The starting design was an 83-residue helical minibinder that lay against the global transcriptional regulator Spx from Bacillaceae, holding it mainly through its second and third helices. Everything said here about structure and binding came from computational prediction, not experiment.

Target sequence: MTVHIYGVSCSSTRKARQWFRKNGIAYKERNILHQPLTIDELKNILQMTVEGTDEILSTRSKIFKELNLNVEDLSLQTLLKLIHKYPRLLKSPILVDEKRFQVGYHEEDIRQFLPRKTRQLQWLQWKVDLGLIKG

Starting design: SEEEEEEERPRRGGLTREEEEEERYARPMIEEFKVLLFIIKKLKRAVRRSNLSEATKAYLLAFLDRIRMMIMAVVRFIKLYFL

Predicted structure:
Amino acid sequence: MTVHIYGVSCSSTRKARQWFRKNGIAYKERNILHQPLTIDELKNILQMTVEGTDEILSTRSKIFKELNLNVEDLSLQTLLKLIHKYPRLLKSPILVDEKRFQVGYHEEDIRQFLPRKTRQLQWLQWKVDLGLIKG
Amino acid sequence: SEEEEEEERPRRGGLTREEEEEERYARPMIEEFKVLLFIIKKLKRAVRRSNLSEATKAYLLAFLDRIRMMIMAVVRFIKLYFL
């Protein structure tokens, strides 16, 4: 299963790339400034969010402030067209595969992209190291 | 050889039967939490647009956000342990 890294060149994107490489996880990286996400790709990403557009919009970005957006008053279609036209409206990176989704680099959360058995073994080892269970 | 291959057991995507059952329950739970998060979002909007005092708005918005954070923590836990 290949993880897609959608984003711009930034420290969080580099950290995610390095983490996937270190852990032997296949990934494909797209610079969204050069190849903006299509409307359909954005819809698919939104379906994977838990909180919807709030998870993916960079409300602190220069373009968001310049557009003076009131997201609650925009139709979804209008919002997606704006993101396609102005990719910097998206937070970076967006990490996604067929089952998993994450915005930004978070050392604990990115582990969701490891095989479940690997994650379970790591949690078991952590419990042993802390003395919560016998080793 | 007489060794049994694990692939002959009903394993889907490398999961055991117990893991498949856990995932079967976990995914609908996340969908339910999405509904709760949507409700919280709408409640926050209603509070912001109300004629309540600013002190009352601040209290209610902070309270709703604490609930949101607890729900998100549970969702992250489910994703890491059961998915």
């Amino acid at each position: 299963m290949t993880v897609h890294i959608y984003g711009v060149s930034c420290s969080s994107t580099r950290k995610a790339r390095q983490w996937f490489r270190k852990n032997g996880i296949a990934y494909k990286e797209r610079n969204i400034l050069h190849q903006p996400l299509t409307i359909d790709e954005l819809k698919n990403i939104l379906q994977m969010t838990v909180e919807g557009t709030d998870e993916i919009l960079s409300t602190r970005s220069k373009i968001f402030k310049e557009l003076n957006l009131n997201v609650e008053d925009l139709s979804l279609q209008t919002l997606l067209k704006l993101i396609h036209k102005y990719p910097r409206l998206l937070k970076s990176p967006i990490l996604v595969d067929e089952k998993r989704f994450q915005v930004g680099y978070h050392e604990e959360d990115i582990r969701q992209f490891l095989p479940r058995k690997t994650r379970q073994l790591q949690w078991l080892q952590w419990k042993v190291d802390l003395g919560l269970i016998k080793g | 050889s007489e060794e049994e291959e694990e692939e002959e057991r009903p394993r889907r995507g490398g999961l055991t039967r117990e893991e498949e059952e856990e995932e079967r329950y976990a995914r609908p739970m996340i969908e339910e939490f999405k509904v709760l998060l949507f409700i919280i979002k709408k409640l926050k909007r209603a509070v912001r647009r109300s004629n309540l005092s600013e002190a009352t708005k601040a209290y209610l918005l902070a309270f709703l956000d604490r609930i949101r954070m607890m729900i998100m923590a549970v969702v992250r836990f489910i994703k890491l342990y059961f998915l």

Binder Lys34, Leu37 and Met72 packed against the target loop carrying Val50 and Glu51. Binder Lys41, Arg45, Arg48, Arg49 and Arg68 formed salt bridges with the target's acidic Asp54, Glu72, Asp73 and Glu51. Binder Glu19, Glu22 and residues 80 to 83 engaged target Arg116 and Arg119. Each variant was compared with the reference, the best design up to that point, and its replacements were dropped unless it became the new reference.

Glu19Gln + Glu22Trp + Glu23Asn + Arg48Tyr was predicted to diminish binding. Glu19 and Glu22 had held target Arg116, and Arg48 had paired with target Glu72. None of the new residues made a steady contact and the binder shifted, probably because complementary charges had been removed at two separate sites.

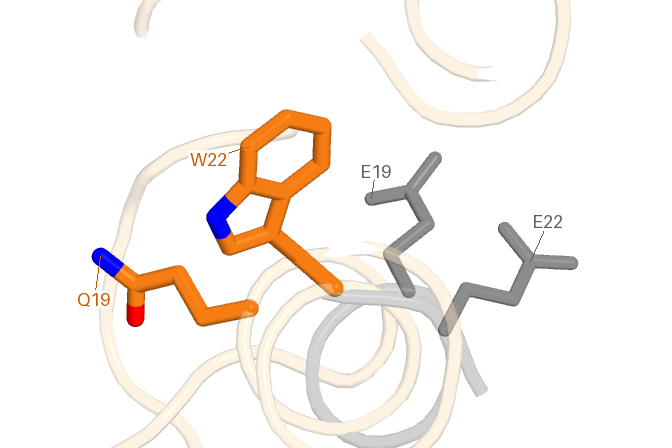
Glu19Gln and Glu22Trp, with the old binder laid onto the new pose, old side chains gray and new ones orange; target residues, blue in the close-ups, are too distant to be drawn here. The close-ups each come from a single predicted structure, whose polar contacts are dashed; a bond that most other predictions lack is treated as absent in the text.

Leu15Trp + Lys34Ser + Leu37Phe + Phe82Asp was strongly disfavored by the calculation. No reliable binding arrangement emerged, so the new contacts could not be assessed. Lys34 and Leu37 had covered target Val50, and the Phe82 backbone had hydrogen-bonded to target Arg116.

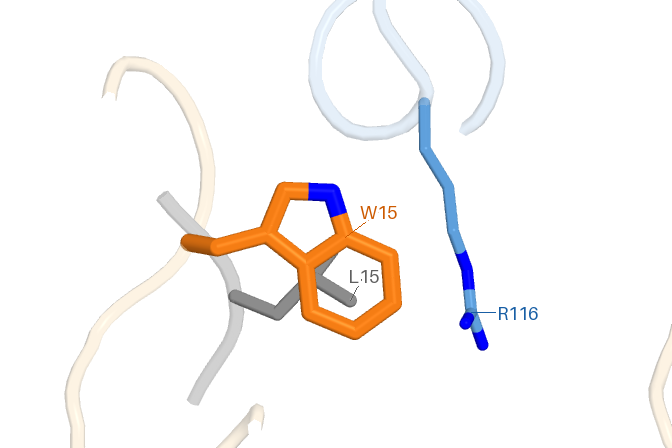
Leu15Trp near target Arg116, with the variant laid onto the earlier design's pose.

Leu37Phe + Leu43Met was predicted to be tolerated, with no gain. Phenylalanine covered target Val50 and Glu51 as leucine had, while position 43 stayed out of the interface. Leu37Phe alone was therefore unlikely to explain the preceding result.

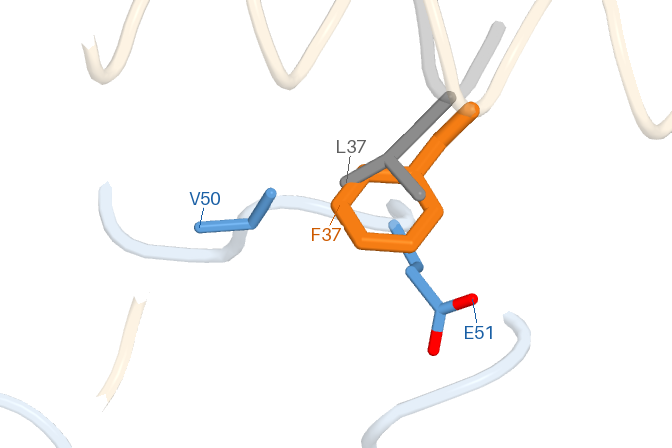
Leu37Phe beside target Val50 and Glu51.

Leu37Met + Lys79Arg was predicted to boost binding and became the reference. Methionine preserved the packing on target Val50 and Glu51. Lys79 had only grazed the target, whereas arginine, with its longer reach and additional donor groups, hydrogen-bonded to the backbone of target Met48. Binder Glu19 and Glu23 also gained links to target Gln120 and Lys99. The new backbone bond was a plausible contributor, although neither replacement was tested alone.

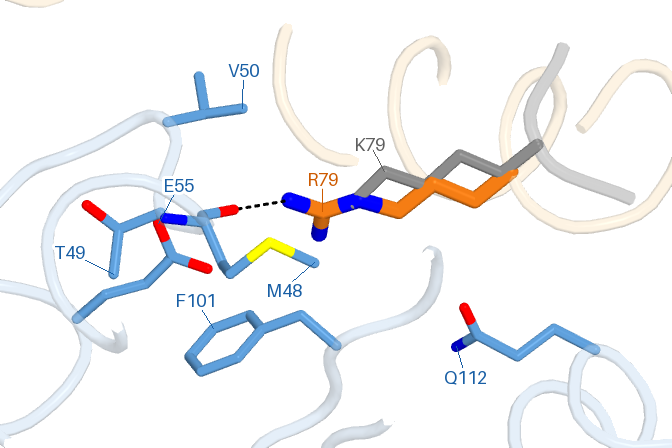
Lys79Arg among target Met48, Thr49, Val50, Glu55, Phe101 and Gln112.

Lys34Val + Leu80Phe + Phe82Glu came out far behind in the prediction. Valine still touched target Val50 but could not supply the hydrogen bond that Lys34 made to the target Gln47 backbone in the reference. Phe80 kept leucine's contacts and added packing on target Arg119. Glu82 lost the backbone bond to target Arg116 and formed no salt bridge, despite its complementary charge.

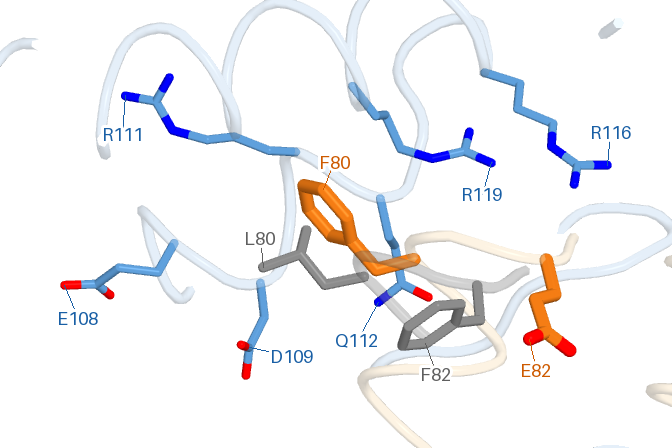
Leu80Phe and Phe82Glu near target Asp109, Arg111, Gln112, Arg116 and Arg119.

Pro10Ala + Lys34Met + Lys41Arg + Arg45Lys was predicted to bind more weakly. Methionine retained the packing on target Val50 but, lacking lysine's amine, lost the bond to Gln47. Lys45 gave up arginine's salt bridges to target Glu72 and Asp73. These losses apparently outweighed a new hydrogen bond from Arg41 to the target Glu51 backbone; position 10 made no contact.

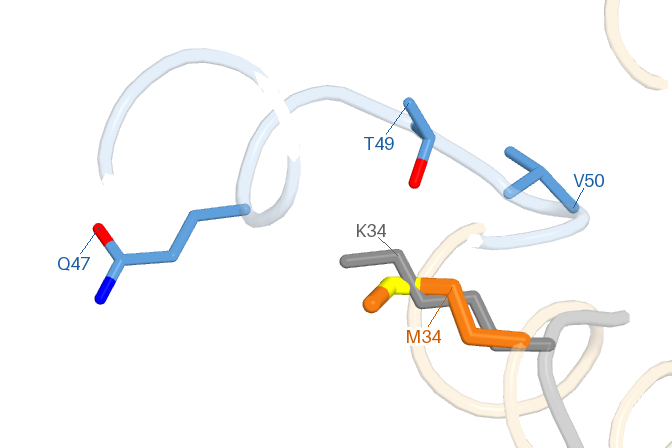
Lys34Met beside target Gln47, Thr49 and Val50.

The calculation disfavored Pro10Tyr + Leu15Asp + Arg45Lys + Leu80Gln. Lysine again failed to reproduce the salt bridges of Arg45. Gln80 hydrogen-bonded to the target Glu108 backbone but surrendered leucine's packing on target Arg111 and Gln112, suggesting that nonpolar contact was worth more here. Positions 10 and 15 contributed little contact before or after.

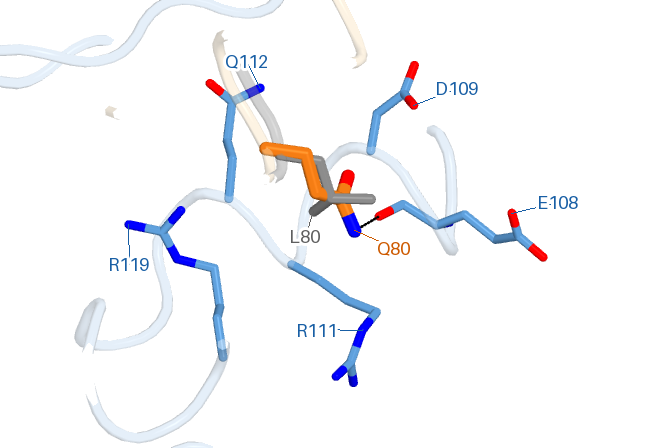
Leu80Gln near target Glu108, Asp109, Arg111, Gln112 and Arg119.

Arg27Lys + Arg68Gln + Arg76Pro + Leu80Met was predicted to be damaging. Arg68 and Arg76 had packed against and paired with target Glu51 and Asp109, respectively, and their neutral replacements did neither. Proline may also have strained the third helix. Met80 packed more widely than leucine and Lys27 avoided the like charge of target Lys99, but these changes did not compensate.

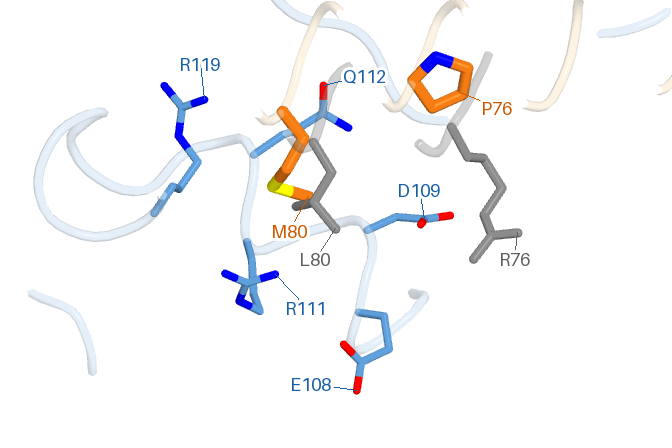
Leu80Met and Arg76Pro near target Glu108, Asp109, Arg111, Gln112 and Arg119.

Ile30Phe + Lys41Asn + Arg45His came out behind in the prediction. Phe30 only brushed target Val50, as isoleucine had, and the short Asn41 lost lysine's marginal contact with target Thr53 and Asp54. Histidine, shorter than arginine and mostly uncharged, made no salt bridge to target Glu72 or Asp73. Binder Arg49 also released Asp73, so a loosened hold on this acidic patch was a likely cause.

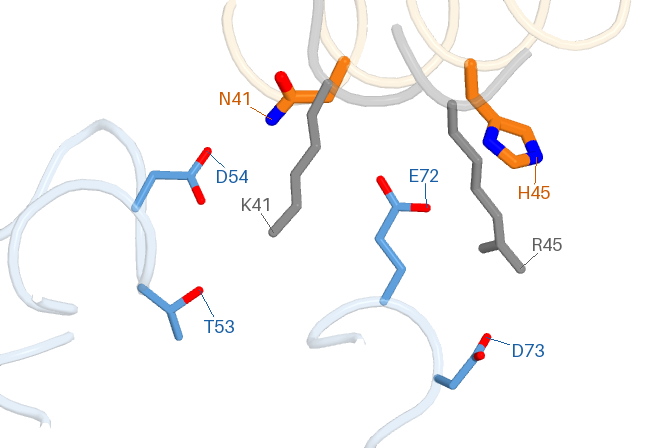
Arg45His and Lys41Asn near target Thr53, Asp54, Glu72 and Asp73.

Pro10Asp + Phe33Leu + Lys41Gln + Leu83Ile was favored by the calculation and became the reference. The Gln41 amide hydrogen-bonded to both target Asp54 and the Glu51 backbone, where lysine had made only glancing contact. Ile83 secured a backbone bond to target Arg119 that Leu83 lacked in the preceding reference. Positions 10 and 33 remained peripheral. The added bonds may have offset the loss of the salt bridges from binder Arg45 and Arg49 to target Asp73.

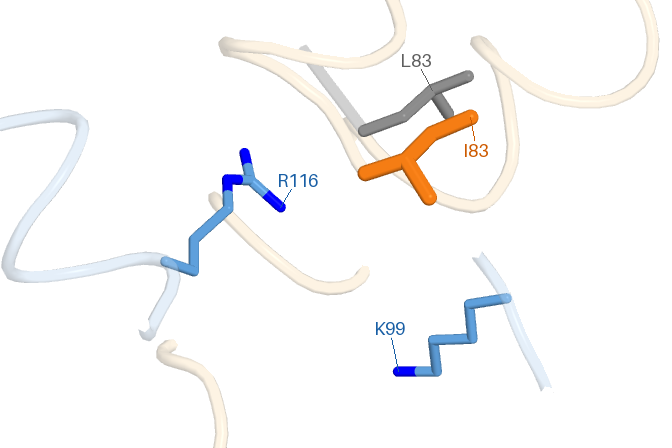
Leu83Ile near target Lys99 and Arg116.

Arg27Phe + Leu36Glu + Tyr81Asn was predicted to bind more tightly and was carried forward as the reference. Phe27 packed on target Lys99, putting a neutral ring where there had been a like charge. Asn81 lost tyrosine's contact with target Trp123 but kept the backbone bond to Arg116, and Glu36 did not reach the target. Binder Arg79, Leu80 and Ile83 gained packing on target Gln112, Asp109 and Lys99, respectively. This suggested a snugger fit of the C-terminal end, even as binder Arg45 lost its salt bridge to target Glu72.

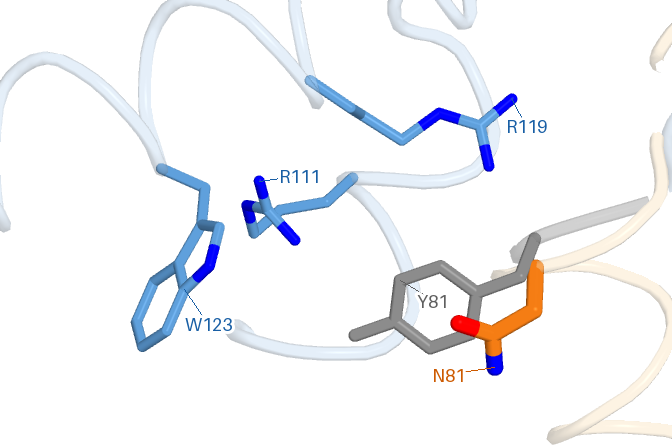
Tyr81Asn near target Arg111, Arg119 and Trp123.

Glu6Asp + Ile40Val left predicted binding essentially unchanged. Both replacements were conservative and away from the interface. A salt bridge appeared between binder Asp10 and target Lys117 without evident benefit.

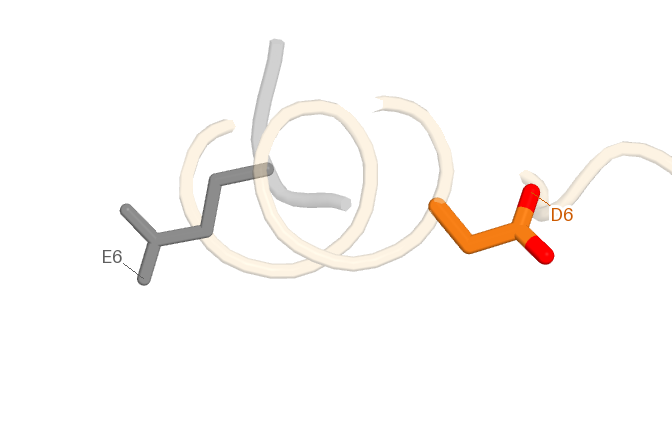
Glu6Asp, with the old binder laid onto the new pose and no target residue close enough to be drawn.

Met37Gln + Val75Gln + Arg79Tyr + Leu80Lys was predicted to be severely damaging. The calculation found no dependable placement for the binder. Met37 and Val75 had covered target Val50, Arg79 had bonded to the target Met48 backbone, and Leu80 had packed on target Asp109, Arg111 and Gln112. Making three nonpolar positions polar while removing that arginine probably undermined the center of the interface.

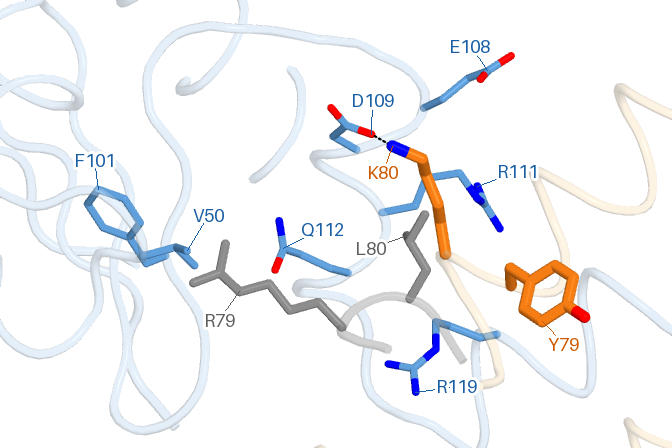
Leu80Lys and Arg79Tyr near target Val50, Phe101, Asp109, Arg111, Gln112 and Arg119.

Arg9Lys + Arg76Lys came out level in the prediction. Lys76 preserved both the packing and the salt bridge with target Asp109, implying that either long, basic side chain served there. Position 9 lost only a fleeting contact with target Lys117.

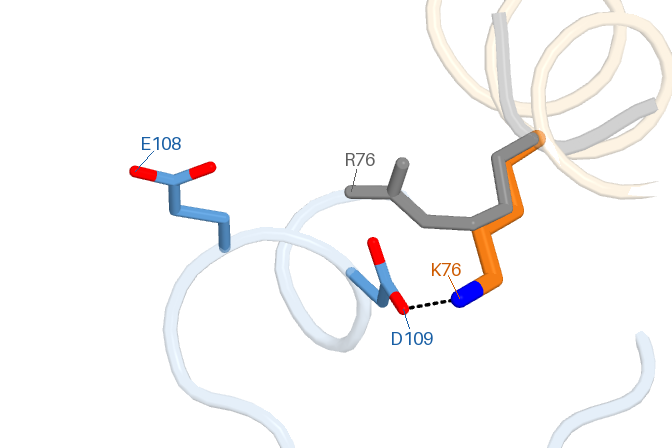
Arg76Lys beside target Glu108 and Asp109.

Weaker binding was predicted for Arg49Lys + Arg76Ala + Leu80Ile + Ile83Gln. Lys49 lost the salt bridge to target Asp73 that Arg49 had regained in the reference, and Ala76 lost that to target Asp109. Ile80 no longer packed on target Arg111. Gln83 kept its backbone bond to target Arg119 but gave up contacts with Lys99 and Arg100. With losses at every replaced position, no single cause could be assigned.

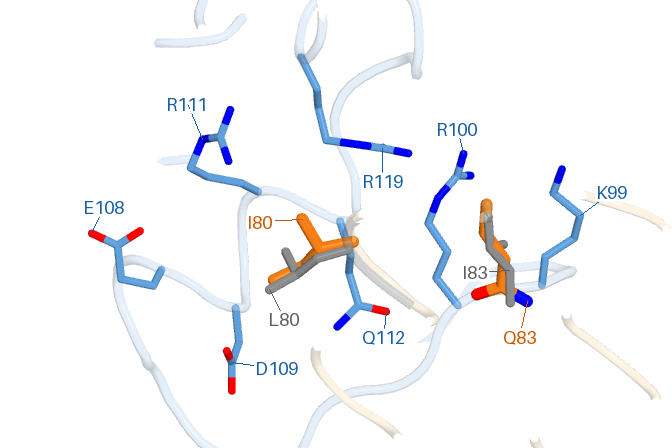
Leu80Ile and Ile83Gln near target Lys99, Arg100, Asp109, Arg111, Gln112 and Arg119.

Gly14Glu + Lys42Thr + Phe82Tyr was predicted to be tolerated, though not advantageous. Positions 14 and 42 made no steady contact. Tyr82 kept an aromatic ring but lost the backbone bond to target Arg116, while binder Asp10 and Glu19 gained salt bridges to target Lys117.

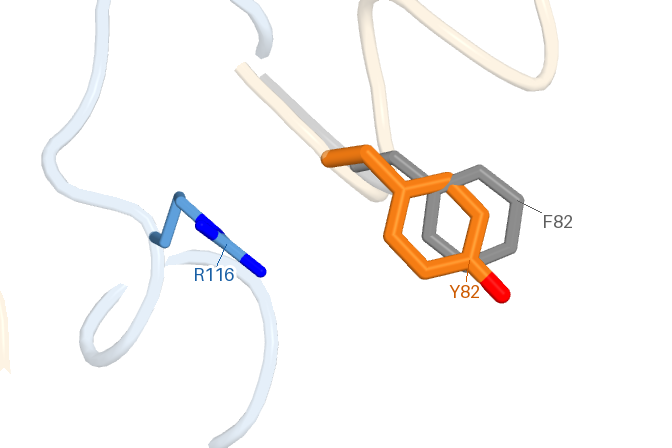
Phe82Tyr beside target Arg116.

Asn81Trp + Phe82Glu was predicted to diminish binding sharply. Trp81 packed on target Trp123, but both positions lost their backbone bonds to target Arg116, and Glu82 again found no salt bridge. Every variant with an acidic residue at 82 had fared far worse, whereas tyrosine was tolerated. This suggested that the ring helped organize the binder's end, although the contacts did not establish this and the position was never changed alone.

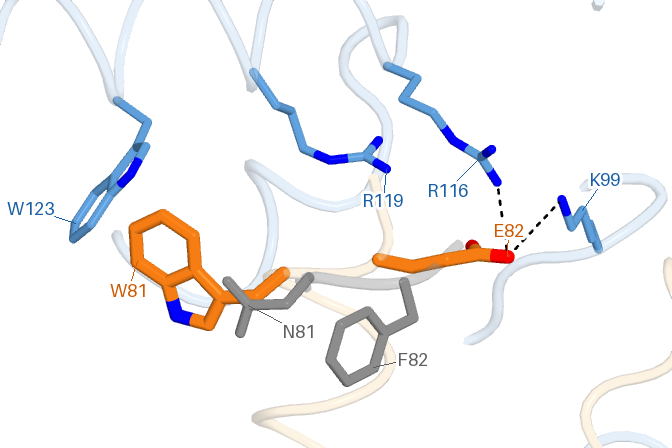
Asn81Trp and Phe82Glu near target Lys99, Arg116, Arg119 and Trp123.

The best design overall carried Pro10Asp + Arg27Phe + Phe33Leu + Leu36Glu + Leu37Met + Lys41Gln + Lys79Arg + Tyr81Asn + Leu83Ile. It came out far ahead of the starting design in the prediction, with a confidently modelled interface.

Final design: SEEEEEEERDRRGGLTREEEEEERYAFPMIEELKVEMFIIQKLKRAVRRSNLSEATKAYLLAFLDRIRMMIMAVVRFIRLNFI

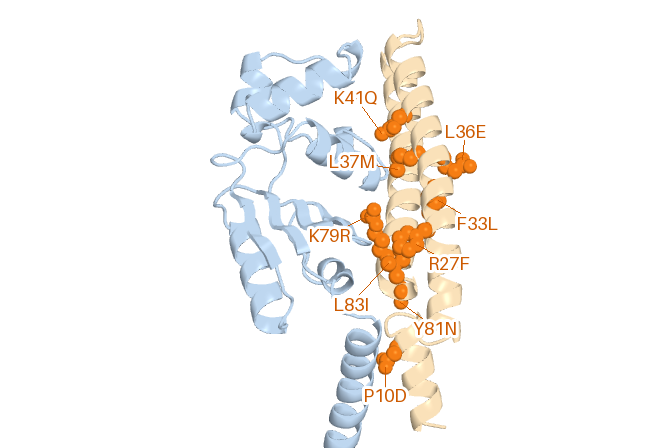
The whole final complex, with the target pale blue, the binder pale orange and side chains that differ from the start as orange spheres.

Taken together, the predictions favored nonpolar side chains at binder positions 37, 72 and 75 over target Val50, surrounded by hydrogen-bond donors: Lys34, Gln41 and Arg79 reaching the backbones of target Gln47, Glu51 and Met48. They favored Leu80 against target Arg111 and Gln112, Phe27 and Ile83 against target Lys99, an aromatic residue at 82, and a C-terminal backbone placed to bond with target Arg116 and Arg119. Complementary charges completed the interface, with binder glutamates 19, 22 and 23 facing target Arg116 and Lys99, arginines 45, 48, 49 and 68 facing target Glu72, Asp73 and Glu51, and arginine or lysine at 76 facing target Asp109. The predictions argued against neutralizing those charges, shortening Arg45, replacing Lys34 or Leu80, making the cover over target Val50 polar, or placing an acid at 82. Because replacements were always combined, these preferences remained inferences.